# Side-chain preferences of an antibody Fv against a helix-turn-helix domain protein

The target is a helix-turn-helix domain protein from Eubacteriales: MNELFMGLAWNKKLEILRTIKGWSQIEAAEQCQTNQKAYWNWEKGKVCPRRDSQKVIAAAFGVDIKEIFGNEYKSA

The starting Fv has heavy (HC) and light (LC) chains, each numbered sequentially: VH: QVQLQESGPGLVKPSQTLSLTCSFSGFSLSTFGSLVGWIRQPSGKGLEWLAHILWDDDKVYNPSLKSRLTISKDTSKNQVSLKITSVTAADTAVYFCAHLDISIIGYGYWGQGTLVTVSS VL: DIQMTQSTSSLSASVGDRVTITCRASQSVDDFLNWYQQKPGKAVKLLIYYASNLYSGVPSRFSGSGSGTDYTLTISSLQQEDFATYFCQQIKYSPSTFGQGTKLEIK

Predicted complex (target, then binder):
Amino acid sequence: MNELFMGLAWNKKLEILRTIKGWSQIEAAEQCQTNQKAYWNWEKGKVCPRRDSQKVIAAAFGVDIKEIFGNEYKSA
Amino acid sequence: QVQLQESGPGLVKPSQTLSLTCSFSGFSLSTFGSLVGWIRQPSGKGLEWLAHILWDDDKVYNPSLKSRLTISKDTSKNQVSLKITSVTAADTAVYFCAHLDISIIGYGYWGQGTLVTVSS
Amino acid sequence: DIQMTQSTSSLSASVGDRVTITCRASQSVDDFLNWYQQKPGKAVKLLIYYASNLYSGVPSRFSGSGSGTDYTLTISSLQQEDFATYFCQQIKYSPSTFGQGTKLEIK
């Protein structure tokens, strides 16, 4: 089974999902209801999104939260 | 087993709309991480990605062609369609549809391609 | 758009040769790079994904390496069925872009 995506760090998953959506970082920030700097910090892995942000991110990409963050990121 | 097959008109006159259909089996377009893309190749030249349509019906287009492209899907027929308006000779190419699985982040299955010639 | 350059458009080799095909990106693609094989009249085949992962069903003589901007596809012992055109593709940036191809021909 080729499962590369599921084994990637959450910030790499964000980068791939944004690319597949065809979004710039500005557009991704907009869809995730945040500013560009905050989104950039998430995608670079500098700041892990809080649970409330994780829910908004998952909804923006049309996926379950666990597809990006897994169970260990459910609570802040 | 995943299979894709392109169908198209073969010959299209300049300024007309080119319509292509990708018929597929072995996967569902509503499954997370599964998408279909269109790629074309002019004779003796490289591959150019055109568009893809996602599991949630979001659509992504190559910006250089966006004003002329429309991608859509019919999940009940296992089909994806691509239209290109206002064609010119530069649109003469072999057109491929291909399945991307996000689990490998790559186009793992391709159709055999269909040639479209734009000629007066 | 990210430009993908395959410096060699055509390469001649013999069965049993070790062959390398290179691909250079105009900026770092951080291993988001795939390799494909194309033969006339056949569906395109994925060989390598994420720079170095061998796709299911692809013979182990194929391997991928590189990082950043410079990537290589290697065929360790060329077989008769390996004469084809090979393309790299970056998937880090939208739009996804391909190299122009390297045609591998019988010497």
């Amino acid at each position: 089974m080729n499962e590369l995506f599921m084994g990637l760090a959450w910030n790499k998953k964000l980068e791939i999902l944004r690319t597949i959506k065809g979004w710039s970082q500005i557009e991704a920030a907009e869809q995730c209801q945040t500013n560009q700097k905050a989104y950039w910090n998430w995608e670079k892995g500098k700041v892990c999104p809080r649970r409330d942000s994780q829910k908004v991110i998952a909804a923006a990409f049309g996926v379950d939260i666990k597809e990006i963050f897994g169970n260990e990121y459910k609570s802040a | 087993q995943v299979q894709l097959q392109e169908s198209g008109p073969g010959l299209v006159k300049p300024s007309q709309t080119l319509s292509l259909t990708c018929s597929f089996s072995g996967f569902s377009l509503s499954t997370f991480g599964s998408l279909v893309g269109w790629i074309r190749q002019p004779s003796g030249k490289g591959l150019e990605w055109l568009a893809h349509i996602l599991w949630d019906d979001d659509k992504v287009y190559n910006p250089s062609l966006k004003s002329r492209l429309t991608i859509s899907k019919d999940t009940s027929k296992n089909q994806v369609s691509l239209k290109i308006t206002s064609v010119t000779a530069a649109d003469t190419a072999v057109y491929f549809c291909a399945h991307l699985d996000i689990s490998i982040i790559g186009y793992g299955y391709w159709g055999q391609g269909t040639l479209v010639t734009v000629s007066s | 758009d990210i430009q993908m350059t395959q410096s060699t458009s055509s390469l001649s080799a013999s069965v049993g040769d070790r062959v390398t095909i290179t691909c250079r990106a105009s900026q770092s693609v951080d291993d988001f790079l795939n390799w494909y094989q194309q033969k006339p009249g056949k569906a395109v085949k994925l060989l390598i994904y994420y720079a170095s992962n061998l796709y299911s069903g692809v013979p182990s003589r194929f391997s991928g390496s590189g990082s950043g901007t410079d990537y290589t596809l290697t065929i360790s012992s060329l077989q008769q069925e390996d004469f084809a055109t090979y393309f790299c593709q970056q998937i880090k940036y939208s739009p996804s872009t391909f190299g122009q191809g390297t045609k591998l021909e019988i010497k």

All structures and binding outcomes here come from prediction, not measurement.

## The heavy- and light-chain loops

The first mutant changes HC V to Y at position 60, HC I to V at 102 and LC K to R at 92. The original residues meet, respectively, target K21 and G22, F5 and I16, and E15 and T19. Given these mutations, the model expects greatly diminished binding. HC Y60 hydrogen-bonds to target K21, HC V102 trades its partners for I20, and LC R92 keeps the E15 salt bridge but approaches R18. Lost packing and charge repulsion may both contribute.

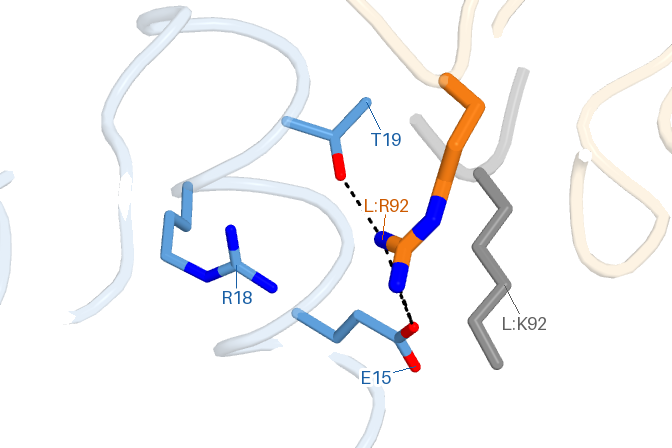
LC K to R at position 92, with the old side chain gray, the new orange, and target E15, R18 and T19 blue. These views use one predicted model apiece and draw its polar contacts as dashes; the text goes by what most predictions agree on, which may be fewer bonds.

Next come HC F to Y at position 32, H to L at 52 and D to I at 56, with LC N to F at 53. The originals touch target V63 and E67, I20, K21 and, faintly, L4. Adding these mutations should weaken predicted binding. The hydrogen bond to the I20 backbone and a salt bridge to K21 disappear, probably a cost of making polar side chains hydrophobic.

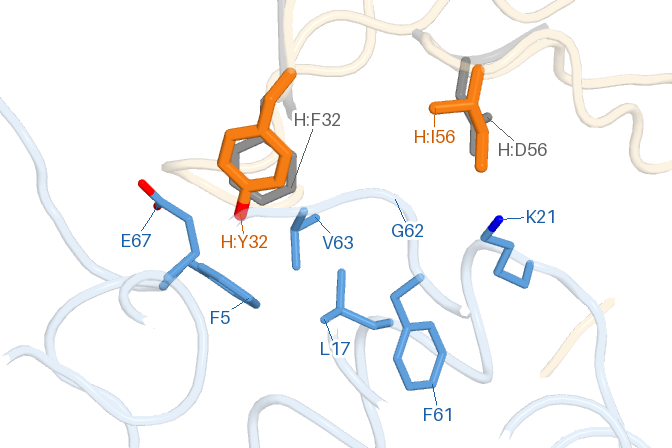
HC F to Y at position 32 and D to I at 56, with target K21, G62, V63 and E67.

HC I to Y at position 102 accompanies LC Y to K at 50 and Y to F at 55 and 93. The first two sites contact target F5, I16, L4 and L8; the others graze N2 and T19. This binder is predicted to rank far below the working design. No reliable pose emerges, so contacts cannot explain why.

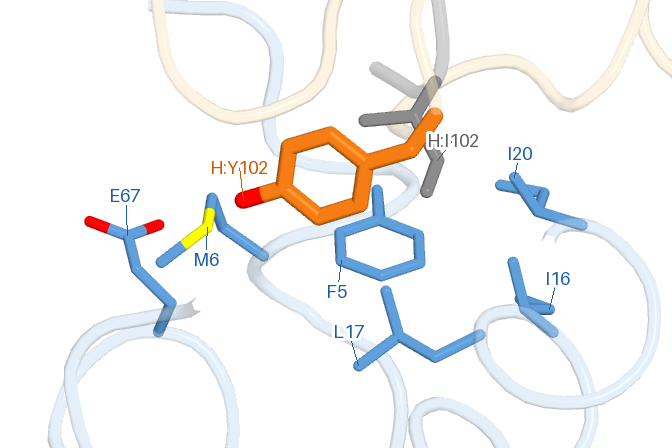
HC I to Y at position 102, with target F5, I16 and I20.

HC L to R at position 35, against target I20, joins HC I to L at 104 and LC Y to E at 55, both near target N2. Against the working design, this mutant is predicted to bind more weakly. HC R35 still reaches I20, but the other two disengage and HC S103 loses its backbone hydrogen bonds to target L4 and F5, suggesting a displaced CDR-H3.

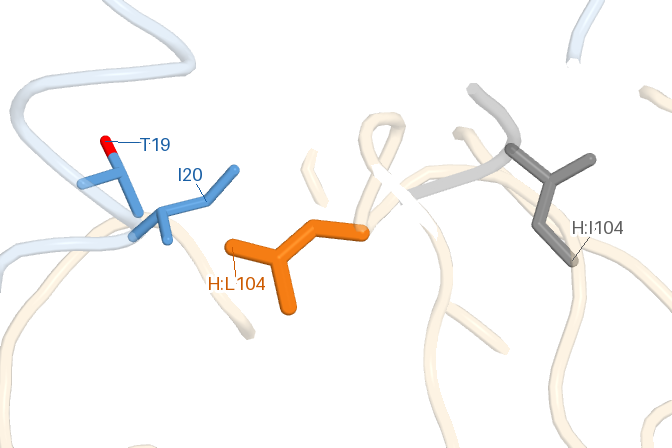
HC I to L at position 104, with the old binder overlaid on the new pose, and target T19 and I20.

HC S to V at position 103 and LC Y to N at 49 replace hydrogen-bond partners of target N2, while LC D to P at 30 and I to Q at 91 lie near target E15 and T19. The modelled complex appears less stable. HC V103 keeps its backbone pairing and touches target E3, but both bonds to N2 and the tyrosine's packing vanish, a plausible cause.

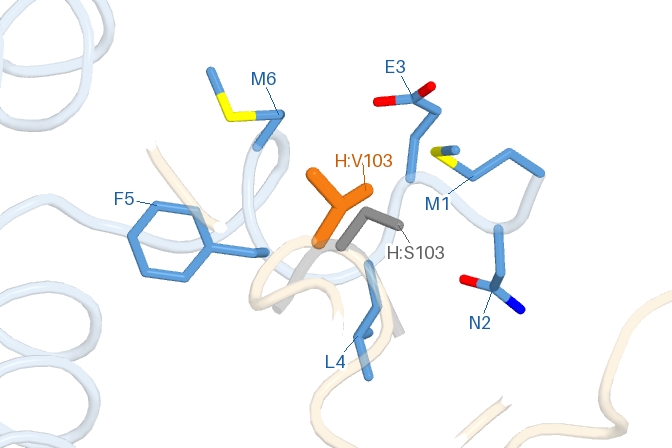
HC S to V at position 103, with target N2, E3, L4 and F5.

HC W to M at position 55 alters a CDR-H2 residue lying against target L17 and I20. The model expects diminished binding. Methionine only brushes target G62, suggesting that this hydrophobic helix face needs the broad indole ring.

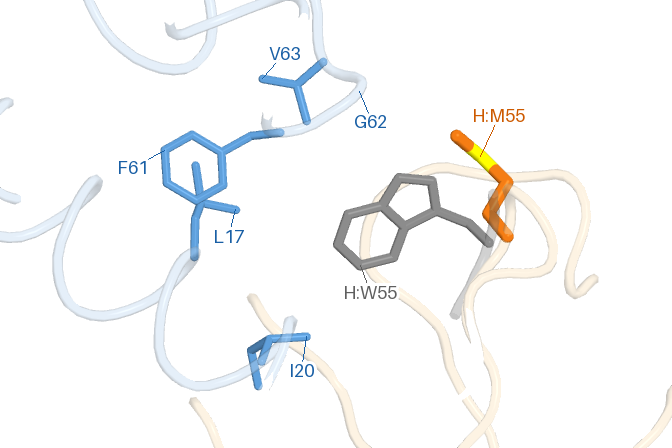
HC W to M at position 55, with target L17, I20 and G62.

## Around the target's N-terminus

LC Y to M at position 50 replaces a CDR-L2 ring contacting target L4 and L8. This should make little difference to predicted binding. Methionine retains L4, which may be all this site requires.

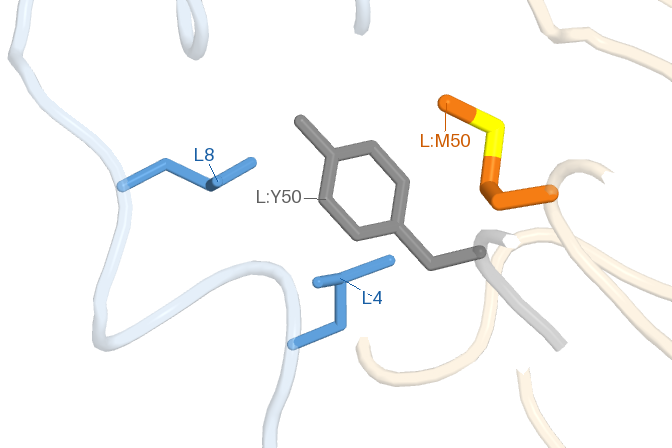
LC Y to M at position 50, with target L4 and L8.

With LC Y to P at position 55, where tyrosine grazes target N2, the binder is expected to rank alongside the working design. Proline just reaches target M1, consistent with a peripheral site.

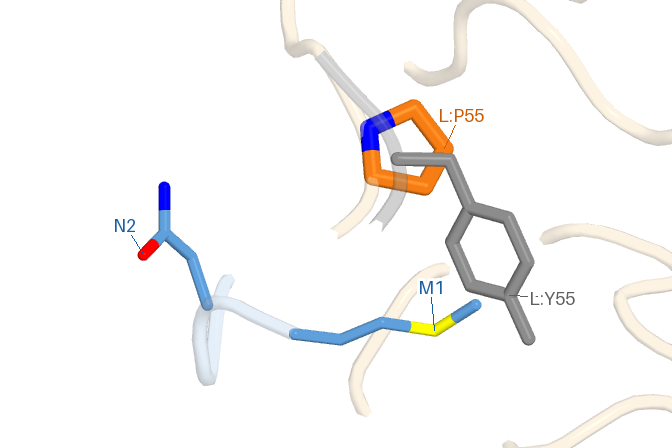
LC Y to P at position 55, with target M1 and N2.

HC S to A at position 103 removes the hydroxyl bonded to target N2. With it come HC D to G at 57, without lasting contacts, and LC I to A at 91, skimming target T19. Mutant and working design are predicted to bind about equally, and the starting sequence stays. HC A103 preserves the backbone bonds to target L4 and F5, which probably matter more than the hydroxyl.

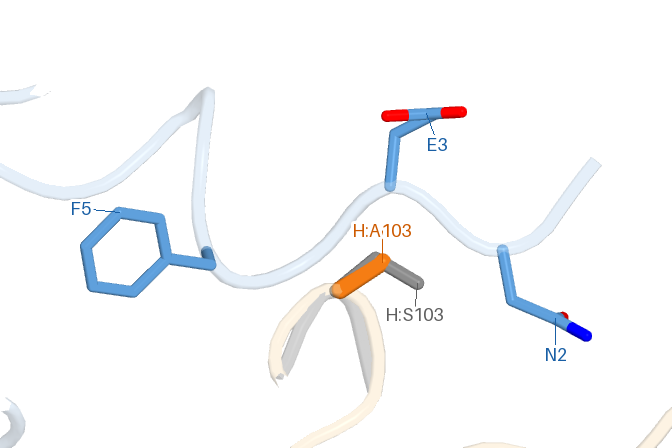
HC S to A at position 103, with target N2, E3 and F5.

## Target I20, K21 and the surrounding surface

HC L to F at position 100 changes a CDR-H3 residue that scarcely reaches target I20. Carrying it, the modelled complex appears more stable, and this becomes the working design. The ring rests against I20, probably filling space that leucine leaves empty.

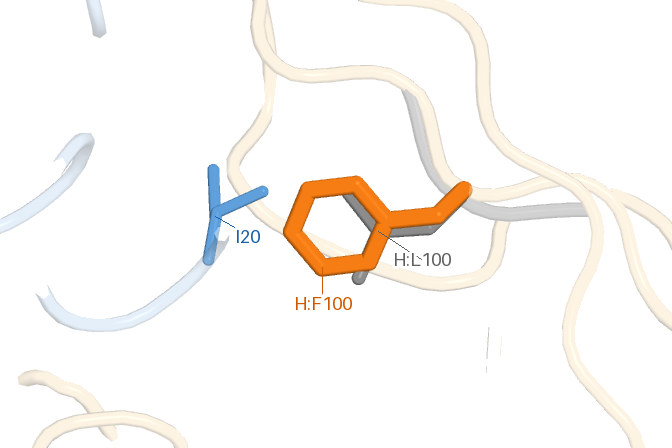
HC L to F at position 100, with target I20.

The next mutant has HC F to L at position 32, V to D at 60 and F to Y at 100. HC F32 covers target F5, L17, V63 and E67; the others touch K21 and I20. The model expects diminished binding. HC D60 and Y100 maintain contact, but HC L32 merely skims target G62 and E67, making the uncovered patch a likely cause.

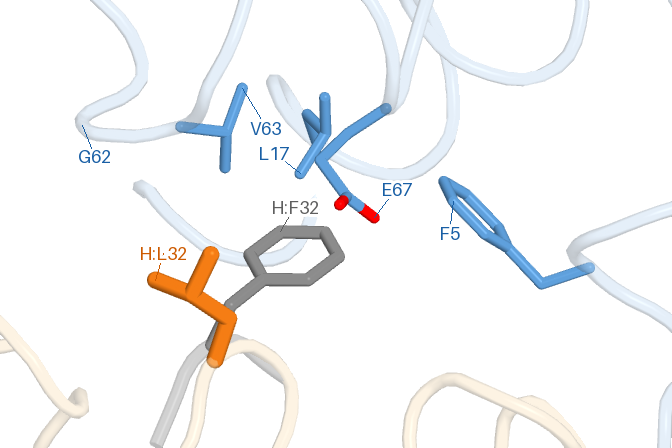
HC F to L at position 32, with target F5, L17, V63 and E67.

HC L to F at position 35, L to D at 54 and D to G at 58 replace two leucines on target I20, the second also touching K21, and an aspartate salt-bridged to K21. Together they should tighten predicted binding, and all are carried forward. HC F35 keeps I20, while HC D54 takes over the salt bridge, perhaps from a better angle.

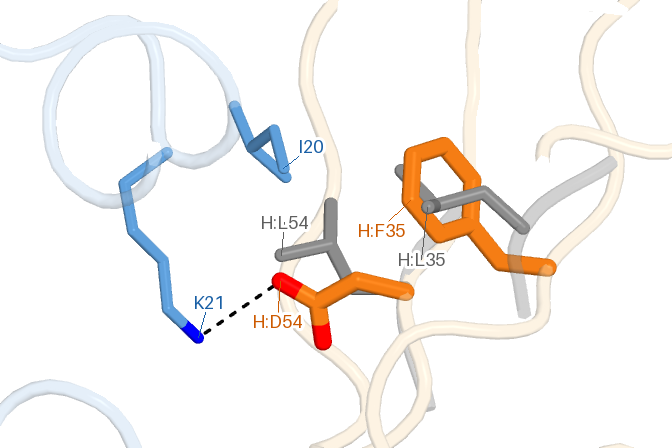
HC L to D at position 54 and L to F at 35, with target I20 and K21.

HC S to N at position 34 and D to G at 57, both without lasting contacts, join HC S to A at 103, bonded to target N2. The binder is predicted to rank below the working design. That bond disappears, HC W55 leaves target I20 and LC K92 loses its bond to T19, possibly through shifts in loop shape.

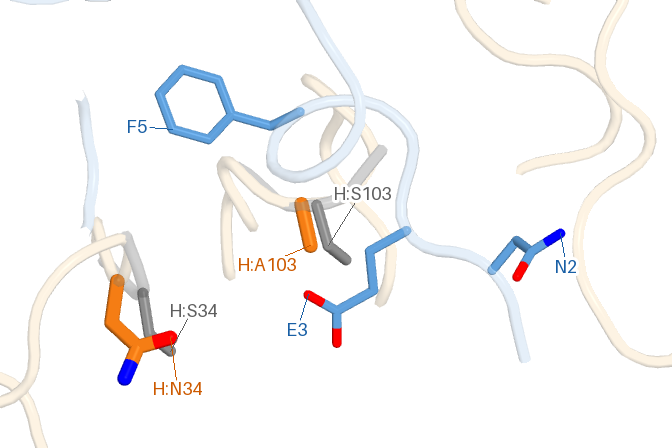
HC S to A at position 103 and S to N at 34, with target N2, E3 and F5.

## The patch around target V63

HC F to I at position 32, HC F to M at 100 and LC Y to G at framework position 49 remove rings from the target's V63 patch, I20, and N2 and L4, respectively. This mutant is computed to bind more weakly than the working design. HC I32 keeps only V63 and the other two make marginal contact, so the loss may be shared.

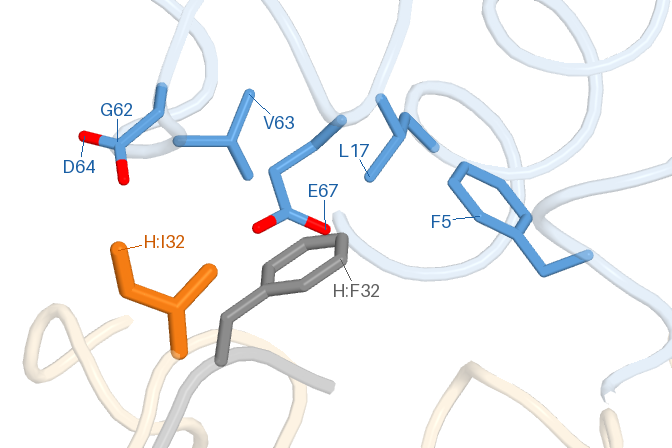
HC F to I at position 32, with target F5, L17, V63 and E67.

HC F to N at position 32 alone replaces the ring covering target F5, L17, V63 and E67. The modelled complex appears less stable. Asparagine touches V63 and hydrogen-bonds to E67, apparently too little to repay the lost hydrophobic contact.

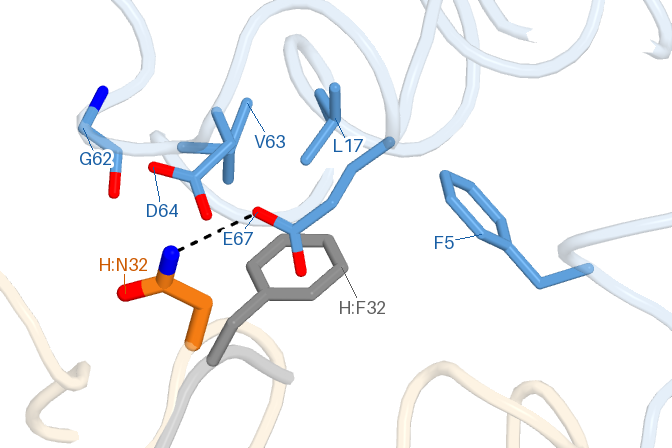
HC F to N at position 32, with target F5, L17, V63 and E67.

## Across the heavy-chain loops

HC S to N at position 34, F to I at 35 and S to A at 103 combine with LC I to A at 91. The first site has no steady partner; the others meet target I20, N2 and, lightly, T19. The model expects improved binding, and all four enter the working design. HC I35 retains I20 and HC A103 the backbone pairing, so contacts do not explain the gain. Both serine mutations also occur in an earlier unfavorable mutant, suggesting that context matters.

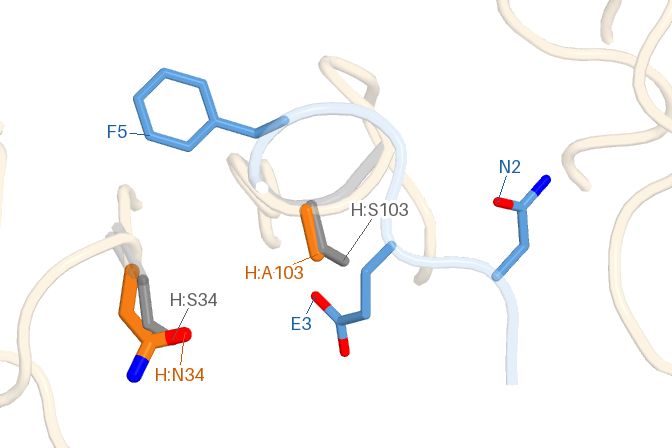
HC S to A at position 103 and S to N at 34, with target N2, E3 and F5.

HC I to L at position 35 and D to L at 54 alter partners of target I20 and K21, alongside LC Y to F at 55, now without steady contact. These should weaken predicted binding. Both leucines touch I20, but the salt bridge from HC position 54 is gone and HC W55 loses target L17 and V63, either of which could be responsible.

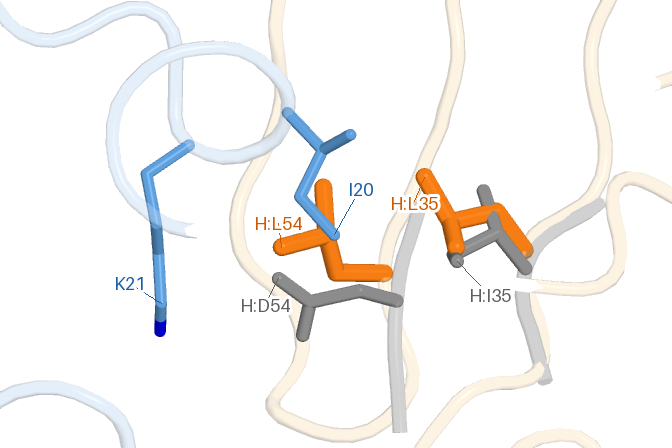
HC D to L at position 54 and I to L at 35, with target I20 and K21.

HC D to E at position 54, HC A to S at 103 and LC A to L at 91 change residues facing target K21, L4 and F5, and T19. The binder is expected to rank below the working design. HC E54 keeps the salt bridge and HC S103 regains target N2, yet HC W55 loses I20. The longer acid may crowd that site, though no mutant isolates it.

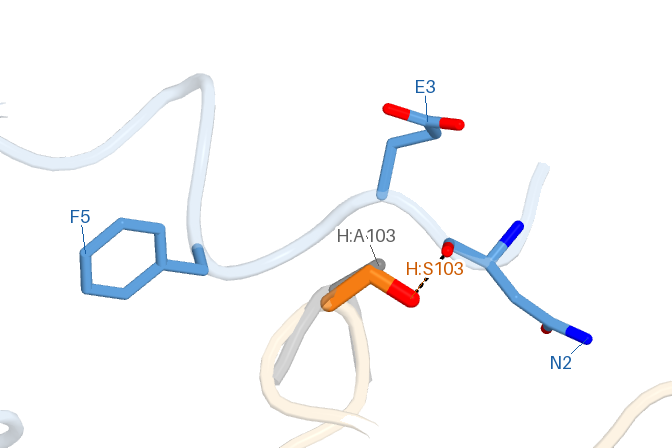
HC A to S at position 103, with target N2, E3 and F5.

## The interface as a whole

The best design carries HC N34, I35, D54, G58, F100 and A103 with LC A91. Its interface is confidently modelled, and it is predicted to bind far better than the start: VH: QVQLQESGPGLVKPSQTLSLTCSFSGFSLSTFGNIVGWIRQPSGKGLEWLAHIDWDDGKVYNPSLKSRLTISKDTSKNQVSLKITSVTAADTAVYFCAHFDIAIIGYGYWGQGTLVTVSS VL: DIQMTQSTSSLSASVGDRVTITCRASQSVDDFLNWYQQKPGKAVKLLIYYASNLYSGVPSRFSGSGSGTDYTLTISSLQQEDFATYFCQQAKYSPSTFGQGTKLEIK

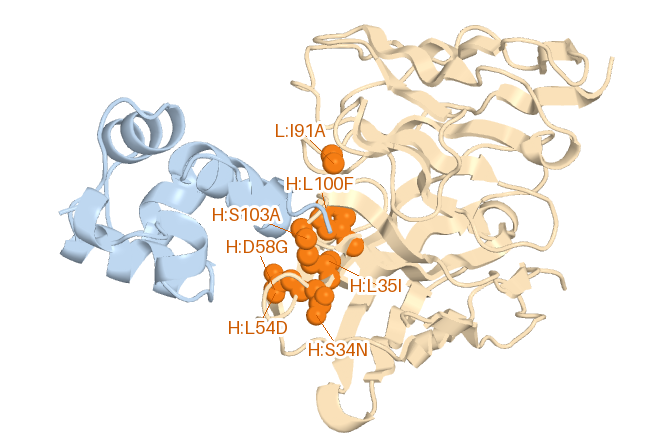
The final complex, with the target pale blue, the binder pale orange and mutated side chains as orange spheres.

The predictions favor aromatic cover of the target's hydrophobic surface: HC F32 on F5 and V63, HC W55 on L17 and I20, and HC F100 on I20, with aliphatic HC I35 and I102 alongside. Polar anchors surround this core. HC H52 bonds to the target I20 backbone, the short acids HC D54 and D56 pair with K21, LC K92 with E15, and LC Y49 with N2. HC position 103 can be small, since its backbone does the pairing with target L4 and F5.

LC positions 50 and 55 tolerate some change. The predictions disfavor non-aromatic replacements at HC 32 and 55, and combinations that replace HC I102, reduce the salt bridges to target K21 or disturb the CDR-H3 backbone pairing.